Substitutions in a nanobody modelled against a replication initiator A domain protein

The target, a replication initiator A N-terminal domain-containing protein from Eubacteriales, is modelled as: MAFNYFYGKQADLYGFVRVPKLLMTEKMFDPISIDAKLLYGLLIDRMSMAKKNDWIDEENRVYVLYPIAEIQEDMGVSKKKAIACLADLEKFGLVEKKVRGLGLPNLLYIKNVTSAFN

The starting binder, a nanobody (VHH), is: EVQLVESGGGVVQPGGSLRLSCAASGFTFSSYHMSWVRQAPGKGPEWVSSIGSSGRFKLYADSVKGRFTISRDNSKNTLYLQMNSLRPEDTALYYCARDIISGHESRIDYSSQGTLVTVSS

The two are predicted to dock like this:
Amino acid sequence: MAFNYFYGKQADLYGFVRVPKLLMTEKMFDPISIDAKLLYGLLIDRMSMAKKNDWIDEENRVYVLYPIAEIQEDMGVSKKKAIACLADLEKFGLVEKKVRGLGLPNLLYIKNVTSAFN
Amino acid sequence: EVQLVESGGGVVQPGGSLRLSCAASGFTFSSYHMSWVRQAPGKGPEWVSSIGSSGRFKLYADSVKGRFTISRDNSKNTLYLQMNSLRPEDTALYYCARDIISGHESRIDYSSQGTLVTVSS
């Protein structure tokens, strides 16, 4: 398999997963694995759909629906790894998972990483 | 008073199709996510599918992906479930449900009645 060079402004056509630089630069976040930091970036991207998908609870807080199977697909990882990444973010407090029962998709509340500094 | 009334169930052979409907009243239908939940004989309730309030976002349980399609018509206050390639394990009482999503207490409001789907030869 061969890959082409970039020509002209082709790089401008890329989509990106935006991982907050604070997660990478601040030592307080060192316990979070690199894979979990990538997942946080994917969660932030998924929040951009929240307005379109009406992912706002009755208290006006934004949540996302992101099944483990979709995390596996988007990250290219095993089920065990996807669960571990999410658990890392939960343990650190950057994600709050709300279980609803009945096998319903869990609600994921993503916490603002900058709130640790104000 | 919130009312959810399911219909369209019946007896069908494996591989067959059914379309369930749910008529909603007593609340602003277009403001809520809606779900289908099923309960097989002798088992607890199991989530099947959810649809966002605008109808754009849809989720399915792994067991039904590719076979079931959820939809809604907000002008008719009606939720639908198209069930294709039905299997005996799809036999259950099917309920439509309103999602109440709260950071304090989330719940699913559904009727006690449902509509019965039986898949057998």
């Amino acid at each position: 398999m061969a890959f082409n060079y970039f020509y002209g402004k082709q790089a401008d056509l890329y989509g990106f997963v935006r991982v907050p630089k604070l997660l990478m630069t601040e030592k307080m976040f060192d316990p979070i694995s690199i894979d979990a930091k990538l997942l946080y970036g994917l969660l932030i991207d998924r929040m951009s759909m929240a307005k379109k998908n009406d992912w706002i609870d009755e208290e006006n807080r934004v949540y996302v629906l992101y099944p483990i199977a979709e995390i596996q697909e988007d990250m290219g990882v095993s089920k065990k790894k996807a669960i571990a990444c999410l658990a890392d973010l939960e343990k650190f407090g950057l994600v709050e998972k709300k279980v609803r029962g009945l096998g319903l998709p869990n609600l994921l509340y993503i916490k603002n990483v900058t709130s640790a500094f104000n | 008073e919130v009312q959810l009334v399911e219909s369209g169930g019946g007896v069908v052979q494996p591989g067959g199709s059914l379309r369930l409907s749910c008529a909603a009243s007593g609340f602003t239908f277009s403001s809520y996510h809606m779900s289908w939940v099923r309960q097989a004989p002798g088992k607890g309730p199991e989530w099947v599918s959810s649809i966002g309030s605008s109808g754009r976002f849809k989720l399915y349980a792994d067991s039904v992906k590719g076979r079931f399609t959820i939809s809604r018509d907000n002008s008719k206050n009606t939720l639908y479930l198209q069930m294709n390639s039905l299997r005996p394990e799809d036999t259950a009482l099917y309920y439509c449900a309103r999602d109440i999503i709260s950071g304090h207490e989330s719940r699913i409001d559904y009727s006690s009645q449902g509509t019965l789907v039986t898949v057998s030869s």

The site spans the target's K52 to P67 region, the loop from R100 to P105 and neighbouring strands, and it mixes charged and hydrophobic side chains. Residues are numbered sequentially along each chain, without an antibody numbering scheme. All structures and changes in binding are computed predictions, and none is measured. Each variant is built on, and compared with, the best design so far, called the baseline.

Trial 1 grafts F57L, S102N and G103S onto the starting design and loosens its predicted grip. In the baseline, binder F57 rests against target N53, W55 and L65, while binder S102 and the backbone of G103 both hydrogen-bond to target E59. The variant cannot be placed reliably on the target, so the loss cannot be traced to any one substitution.

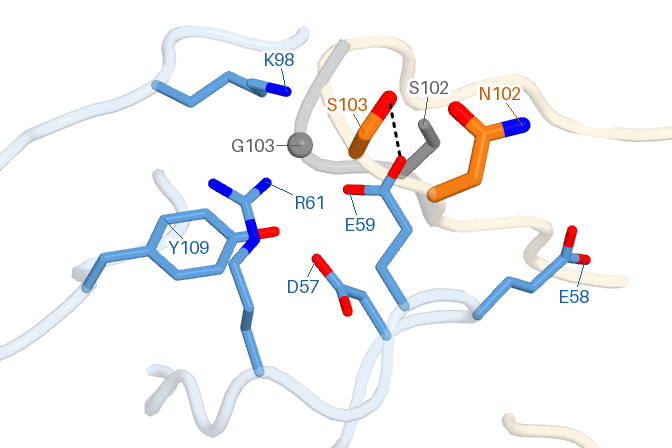
G103S and S102N near target D57, E59 and K98, with old side chains in gray, new ones in orange and target residues in blue. Here and below, any dashes link polar atoms that lie close in one sampled model; the text goes by what most predictions agree on, which may be fewer bonds.

Trial 2 assesses the H33I, S53Y and I100H variant, whose computed binding is weaker than the baseline's. Binder H33 originally hydrogen-bonds to target Y63 and the D54 backbone, binder S53 also bonds to D54, and binder I100 only grazes target E58. The variant's position is uncertain, although disruption of the polar contacts around D54 is a plausible cause. The starting design remains the baseline.

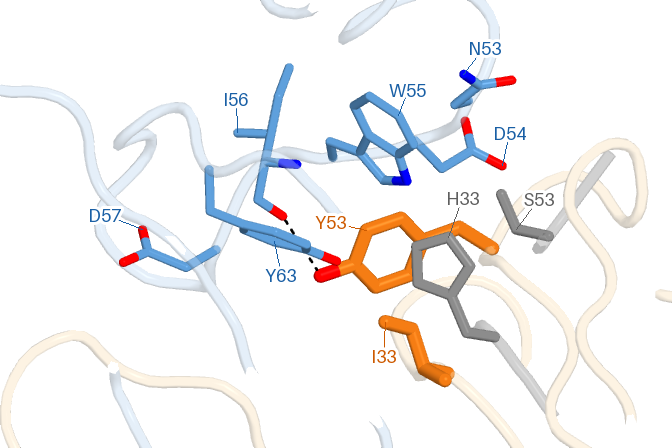
H33I and S53Y beside target N53, D54, W55 and Y63.

With G103Y, the binder in trial 3 is predicted to grip the target far better. The backbone hydrogen bonds that glycine makes to target D57, E59 and K98 all persist. The added ring lies against target R61, E96 and Y109, and the tyrosine also hydrogen-bonds to E96. The gain probably comes from covering a surface that glycine cannot reach, at no cost to the backbone contacts. G103Y is carried forward.

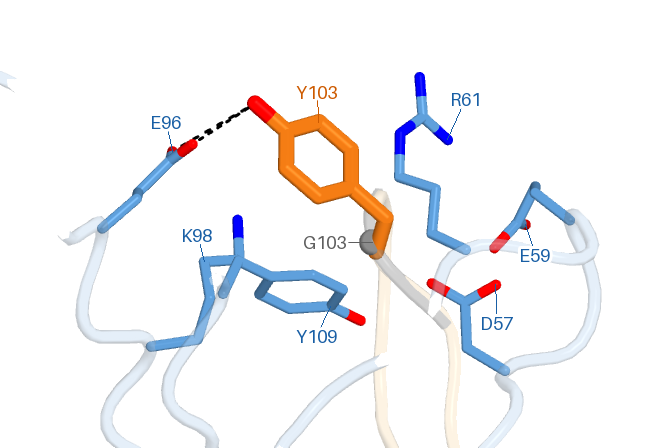
G103Y among target D57, E59, R61, E96, K98 and Y109.

In trial 4, L59W makes the binder inferior to the baseline in modelled binding. Leucine touches target L65 and P105 in the baseline, and tryptophan reaches P67 as well. Elsewhere, binder W47 and I101 gain contacts, but the binder Y103 backbone loses its hydrogen bond to target K98 and binder S106 leaves target R100. The bulkier ring may shift how the binder sits, and L59 is retained.

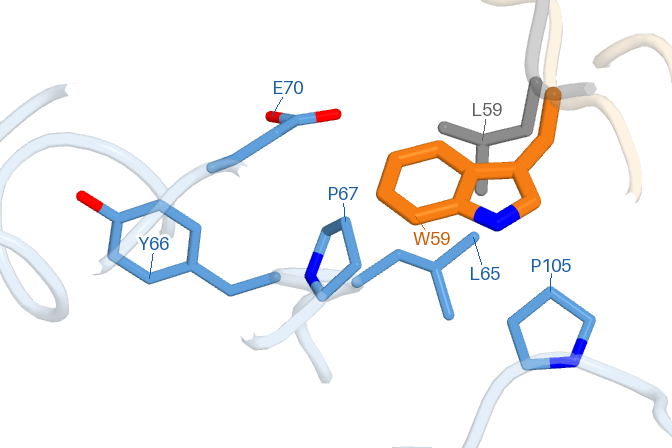
L59W against target L65, P67 and P105.

Trial 5 introduces S53N, and predicted affinity is much worsened. Asparagine keeps the hydrogen bond to target D54 and presses more closely against that residue. However, binder H33 now bonds to the backbone of target N53 and loses its bond to target Y63. This suggests that a polar group of serine's size fits here, whereas the larger amide disturbs the nearby histidine. S53 stays.

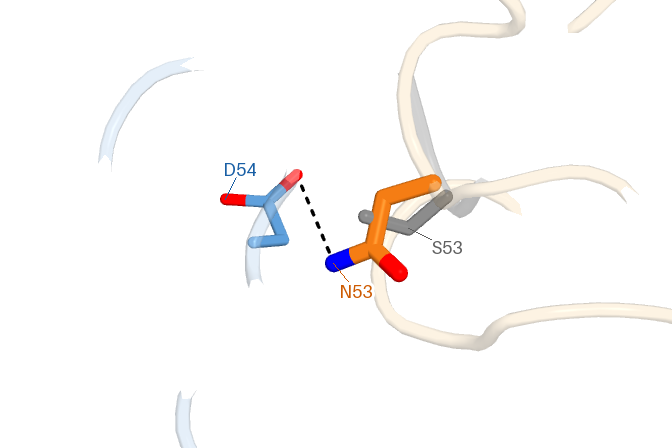
S53N next to target D54.

Grafting S106I onto the baseline in trial 6 greatly loosens its computed grip. Serine lies against target R100, whereas isoleucine meets target L104. Other contacts of the same binder loop lapse: I101 with target L107, the Y103 backbone with target D57, and H104 with target E59. The branched side chain appears to gain its hydrophobic contact by displacing the loop, and it is not kept.

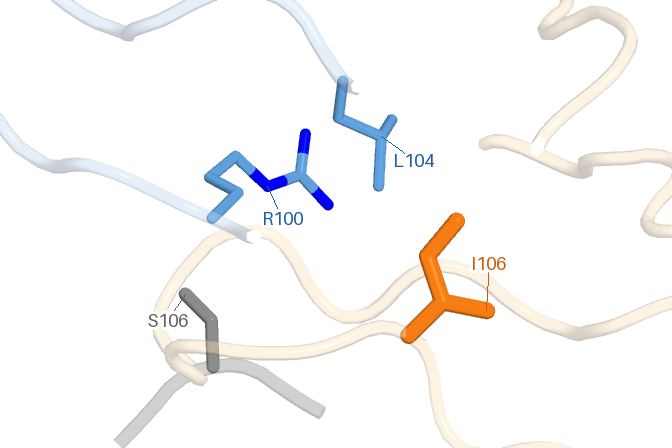
S106I near target R100 and L104, with the old binder laid onto the new pose.

Trial 7 examines I101P, S102D and H104D together, and binding is expected to be far weaker than the baseline's. Binder I101 normally nestles against target D57, Y63 and L107 and pairs its backbone with that of target E58, while binder S102 and H104 contact target E59. No dependable arrangement emerges for the variant. Proline lacks a backbone NH, and the aspartates would face an acidic loop, so either kind of change could contribute. The baseline stands.

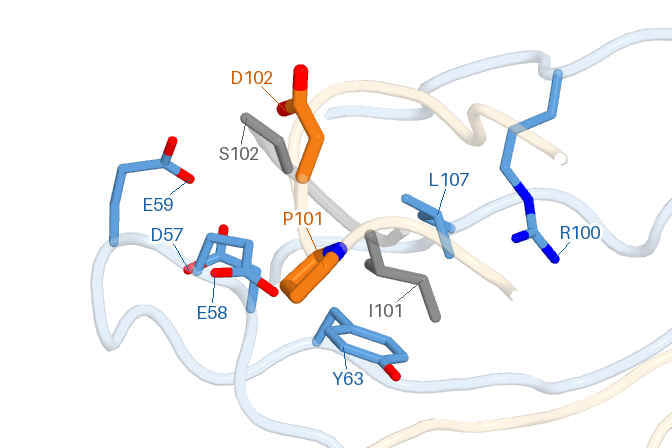
I101P and S102D near target D57, E58, E59 and Y63, with the variant laid onto the earlier design's pose.

With F57W, I101D and H104D in trial 8, the binder's modelled grip is far worse. The substitutions replace the phenylalanine beside target W55, the isoleucine beside target Y63 and L107, and the histidine beside target E59. The new contacts are unknown because the complex is too uncertain to interpret. Repulsion by target D57, E58 and E59 would fit both this trial and the previous one, but no substitution is isolated and none is kept.

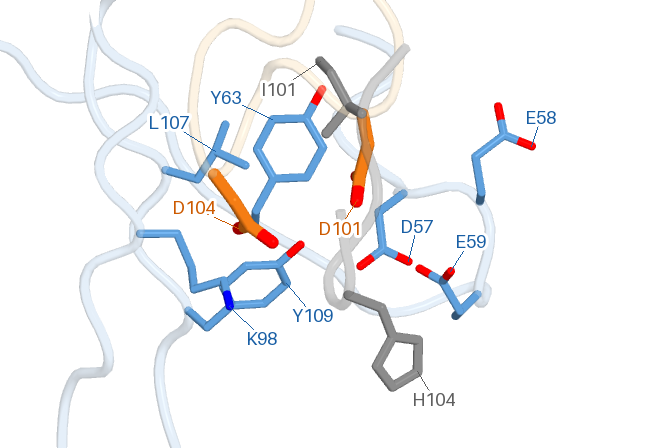
I101D and H104D near target D57, E58, E59 and L107, with the variant laid onto the earlier design's pose.

In trial 9, S35L, S54R and F57Y make the binder superior to the baseline in predicted binding. Binder S54 scarcely reaches the target, whereas arginine forms a salt bridge with target D54 and hydrogen-bonds to the backbone of target K51. Binder L35 brushes target L104, where serine has no steady contact. Binder Y57 stays against target W55 and L65 but lets go of N53. The arginine contacts are the most conspicuous change, but the gain can be assigned only to the set. All three substitutions enter the baseline.

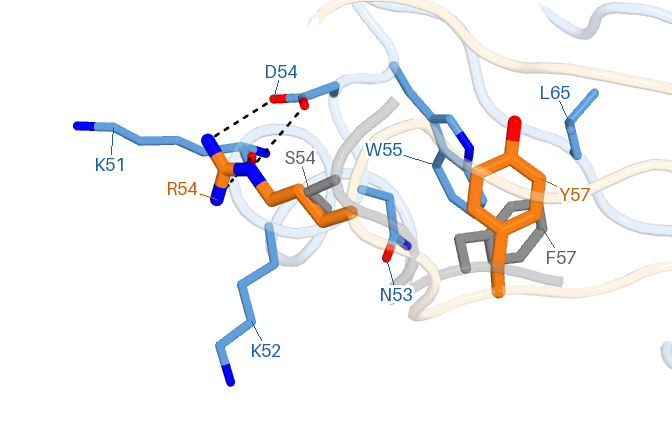
F57Y and S54R beside target K51, D54, W55 and L65.

Trial 10 introduces Y57W, and computed affinity is improved. Like tyrosine, tryptophan lies against target W55 and L65, but it also contacts target N53 and hydrogen-bonds to its backbone. The indole seems to suit this patch by combining a broad hydrophobic face with a hydrogen-bond donor. W57 is carried forward, and its benefit here points to the aspartates as the likelier liability in trial 8.

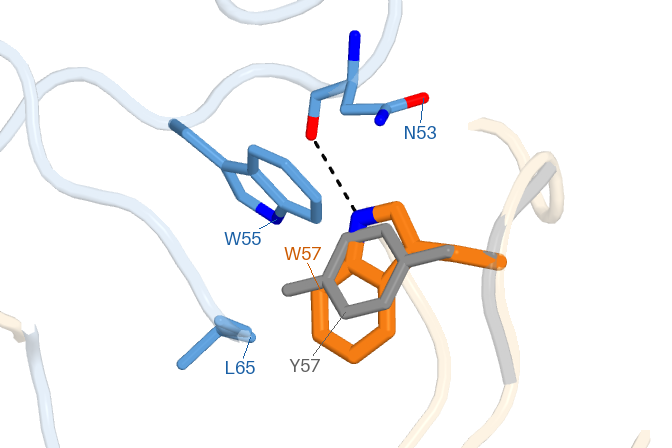
Y57W against target N53, W55 and L65.

Trial 11 adds R56S, S102D and Y103F to the baseline and sharply loosens its predicted grip. Beforehand, binder R56 touches target K52 despite their like charges, binder S102 hydrogen-bonds to target E59, and binder Y103 bonds to target E96. The variant has no trustworthy placement. Loss of the tyrosine hydroxyl and a new negative charge beside E59 are both credible causes, but neither can be separated from R56S. The set is discarded.

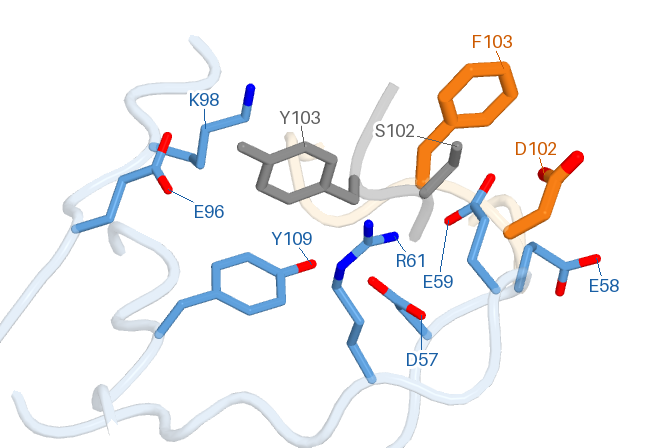
Y103F and S102D near target E58, E59, R61 and E96, with the variant laid onto the earlier design's pose.

Trial 12 assesses L35W, S53A and I108L, and modelled binding is far weaker than the baseline's. Binder W35 leans on target L104, which L35 only brushes, while binder residue 108 leaves L104 and merely grazes target L102. Alanine at binder position 53 cannot keep serine's hydrogen bond to target D54. Crowding around L104, the missing bond or both may be responsible, and the baseline is unchanged.

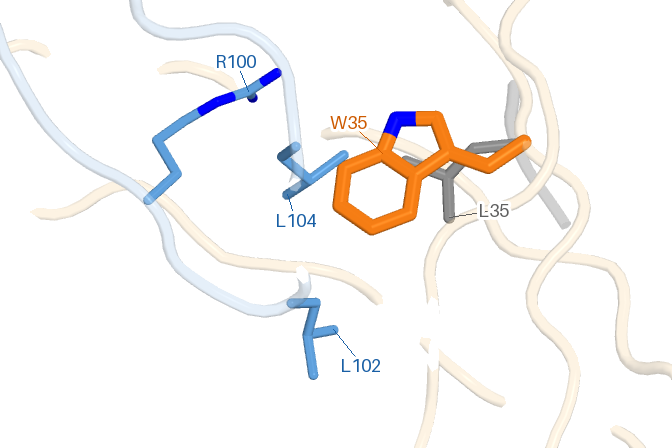
L35W near target R100, L102 and L104.

With I108L alone, in trial 13, the binder is expected to grip the target about the same. Leucine rests on target L104 as isoleucine does, so this hydrophobic contact apparently tolerates either shape. The loss in trial 12 therefore probably involves L35W, S53A or their interplay with L108. The baseline keeps I108.

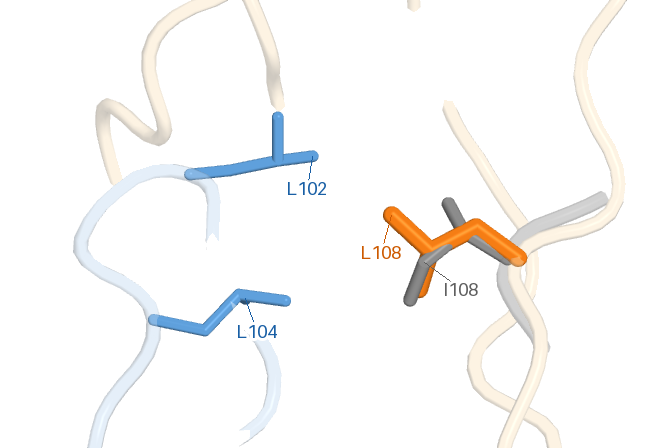
I108L beside target L102 and L104.

In trial 14, H33M leaves the binder inferior to the baseline in computed binding. Histidine hydrogen-bonds to target Y63 and the D54 backbone, whereas methionine only skims target Y63 and L65. Binder I101 and I108 also lose touch with target R100 and L104, respectively. A flexible, nonpolar side chain presumably cannot replace the directional bonds of the imidazole ring, and H33 is retained.

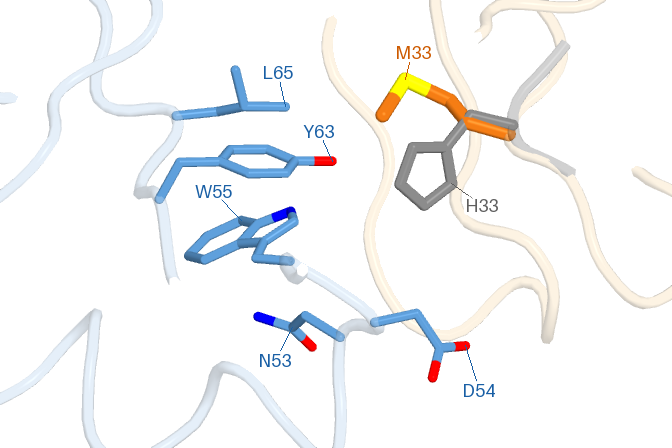
H33M among target D54, Y63 and L65.

Trial 15 restores serine with R54S, and predicted affinity is roughly maintained. In the baseline, arginine has a salt bridge to target D54 and hydrogen bonds to the backbone of target K51 and K52, while serine has only a glancing contact with K52. The contacts do not explain why this costs so little, but the result cautions against crediting the arginine for trial 9. R54 stays in the baseline.

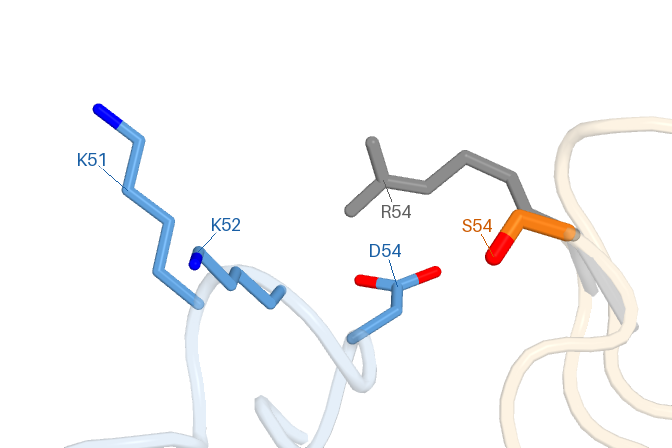
R54S near target K51, K52 and D54.

Placing Y103P on the baseline in trial 16 greatly loosens its modelled grip. Proline touches target D57, E59 and R61 and keeps the backbone hydrogen bond to target K98. It loses the backbone bonds to D57 and E59, however, and no longer reaches target E96 or Y109. Neighbouring binder S102 also releases target E58 and E59. Lacking both a backbone NH and an aromatic ring, proline probably forfeits much of what glycine offers as well as what tyrosine adds. Y103 remains.

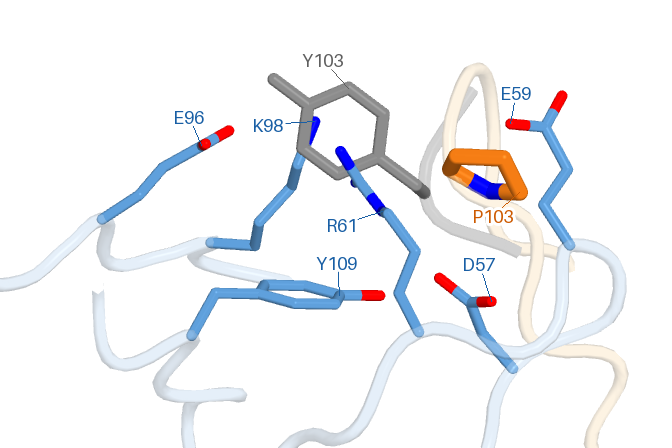
Y103P among target D57, E59, R61, E96, K98 and Y109.

Trial 17 examines the I100H variant, whose predicted binding is on par with the baseline's. Isoleucine lies against target E58, and histidine hydrogen-bonds to it instead, while binder S102 loses its own contact with E58. The exchanges seem to balance, and I100 is kept.

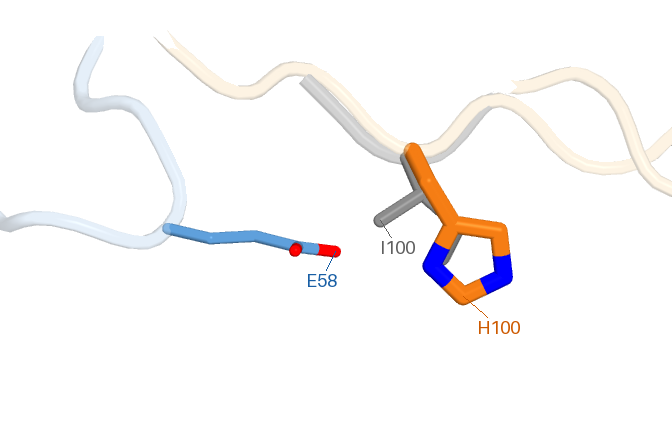
I100H next to target E58.

The best design overall is that of trial 10, which differs from the start by S35L, S54R, F57W and G103Y. It is predicted to bind far better than the start, and its interface is modelled with confidence.

Its sequence is: EVQLVESGGGVVQPGGSLRLSCAASGFTFSSYHMLWVRQAPGKGPEWVSSIGSRGRWKLYADSVKGRFTISRDNSKNTLYLQMNSLRPEDTALYYCARDIISYHESRIDYSSQGTLVTVSS

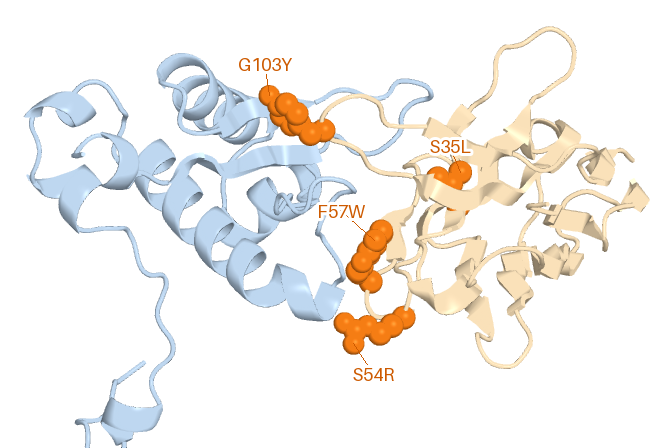
The whole final complex, with the target in pale blue, the binder in pale orange and the side chains that differ from the start as orange spheres.

Against this target, the predictions favor above all a tyrosine at binder position 103, with its ring covering target R61, E96 and Y109 and its backbone free to hydrogen-bond. They also favor tryptophan at binder position 57 against target N53, W55 and L65, and histidine at 33 with a small serine at 53 to engage target D54. Hydrophobic binder I101 and polar S102 appear to hold the target's acidic loop, although they are changed only in combinations. Binder W47 along target L102 to P105, and the salt bridge from binder D99 to target R100, also belong to the modelled interface but are never varied. Binder positions 54, 100 and 108 tolerate the single alternatives tried.

The predictions disfavor proline at binder position 103, methionine at 33, and the bulkier side chains tried at 53, 59 and 106, where a new local contact can come with losses elsewhere. On the less direct evidence of combined substitutions, they also disfavor acidic side chains at binder positions 101, 102 and 104, which face target D57, E58 and E59.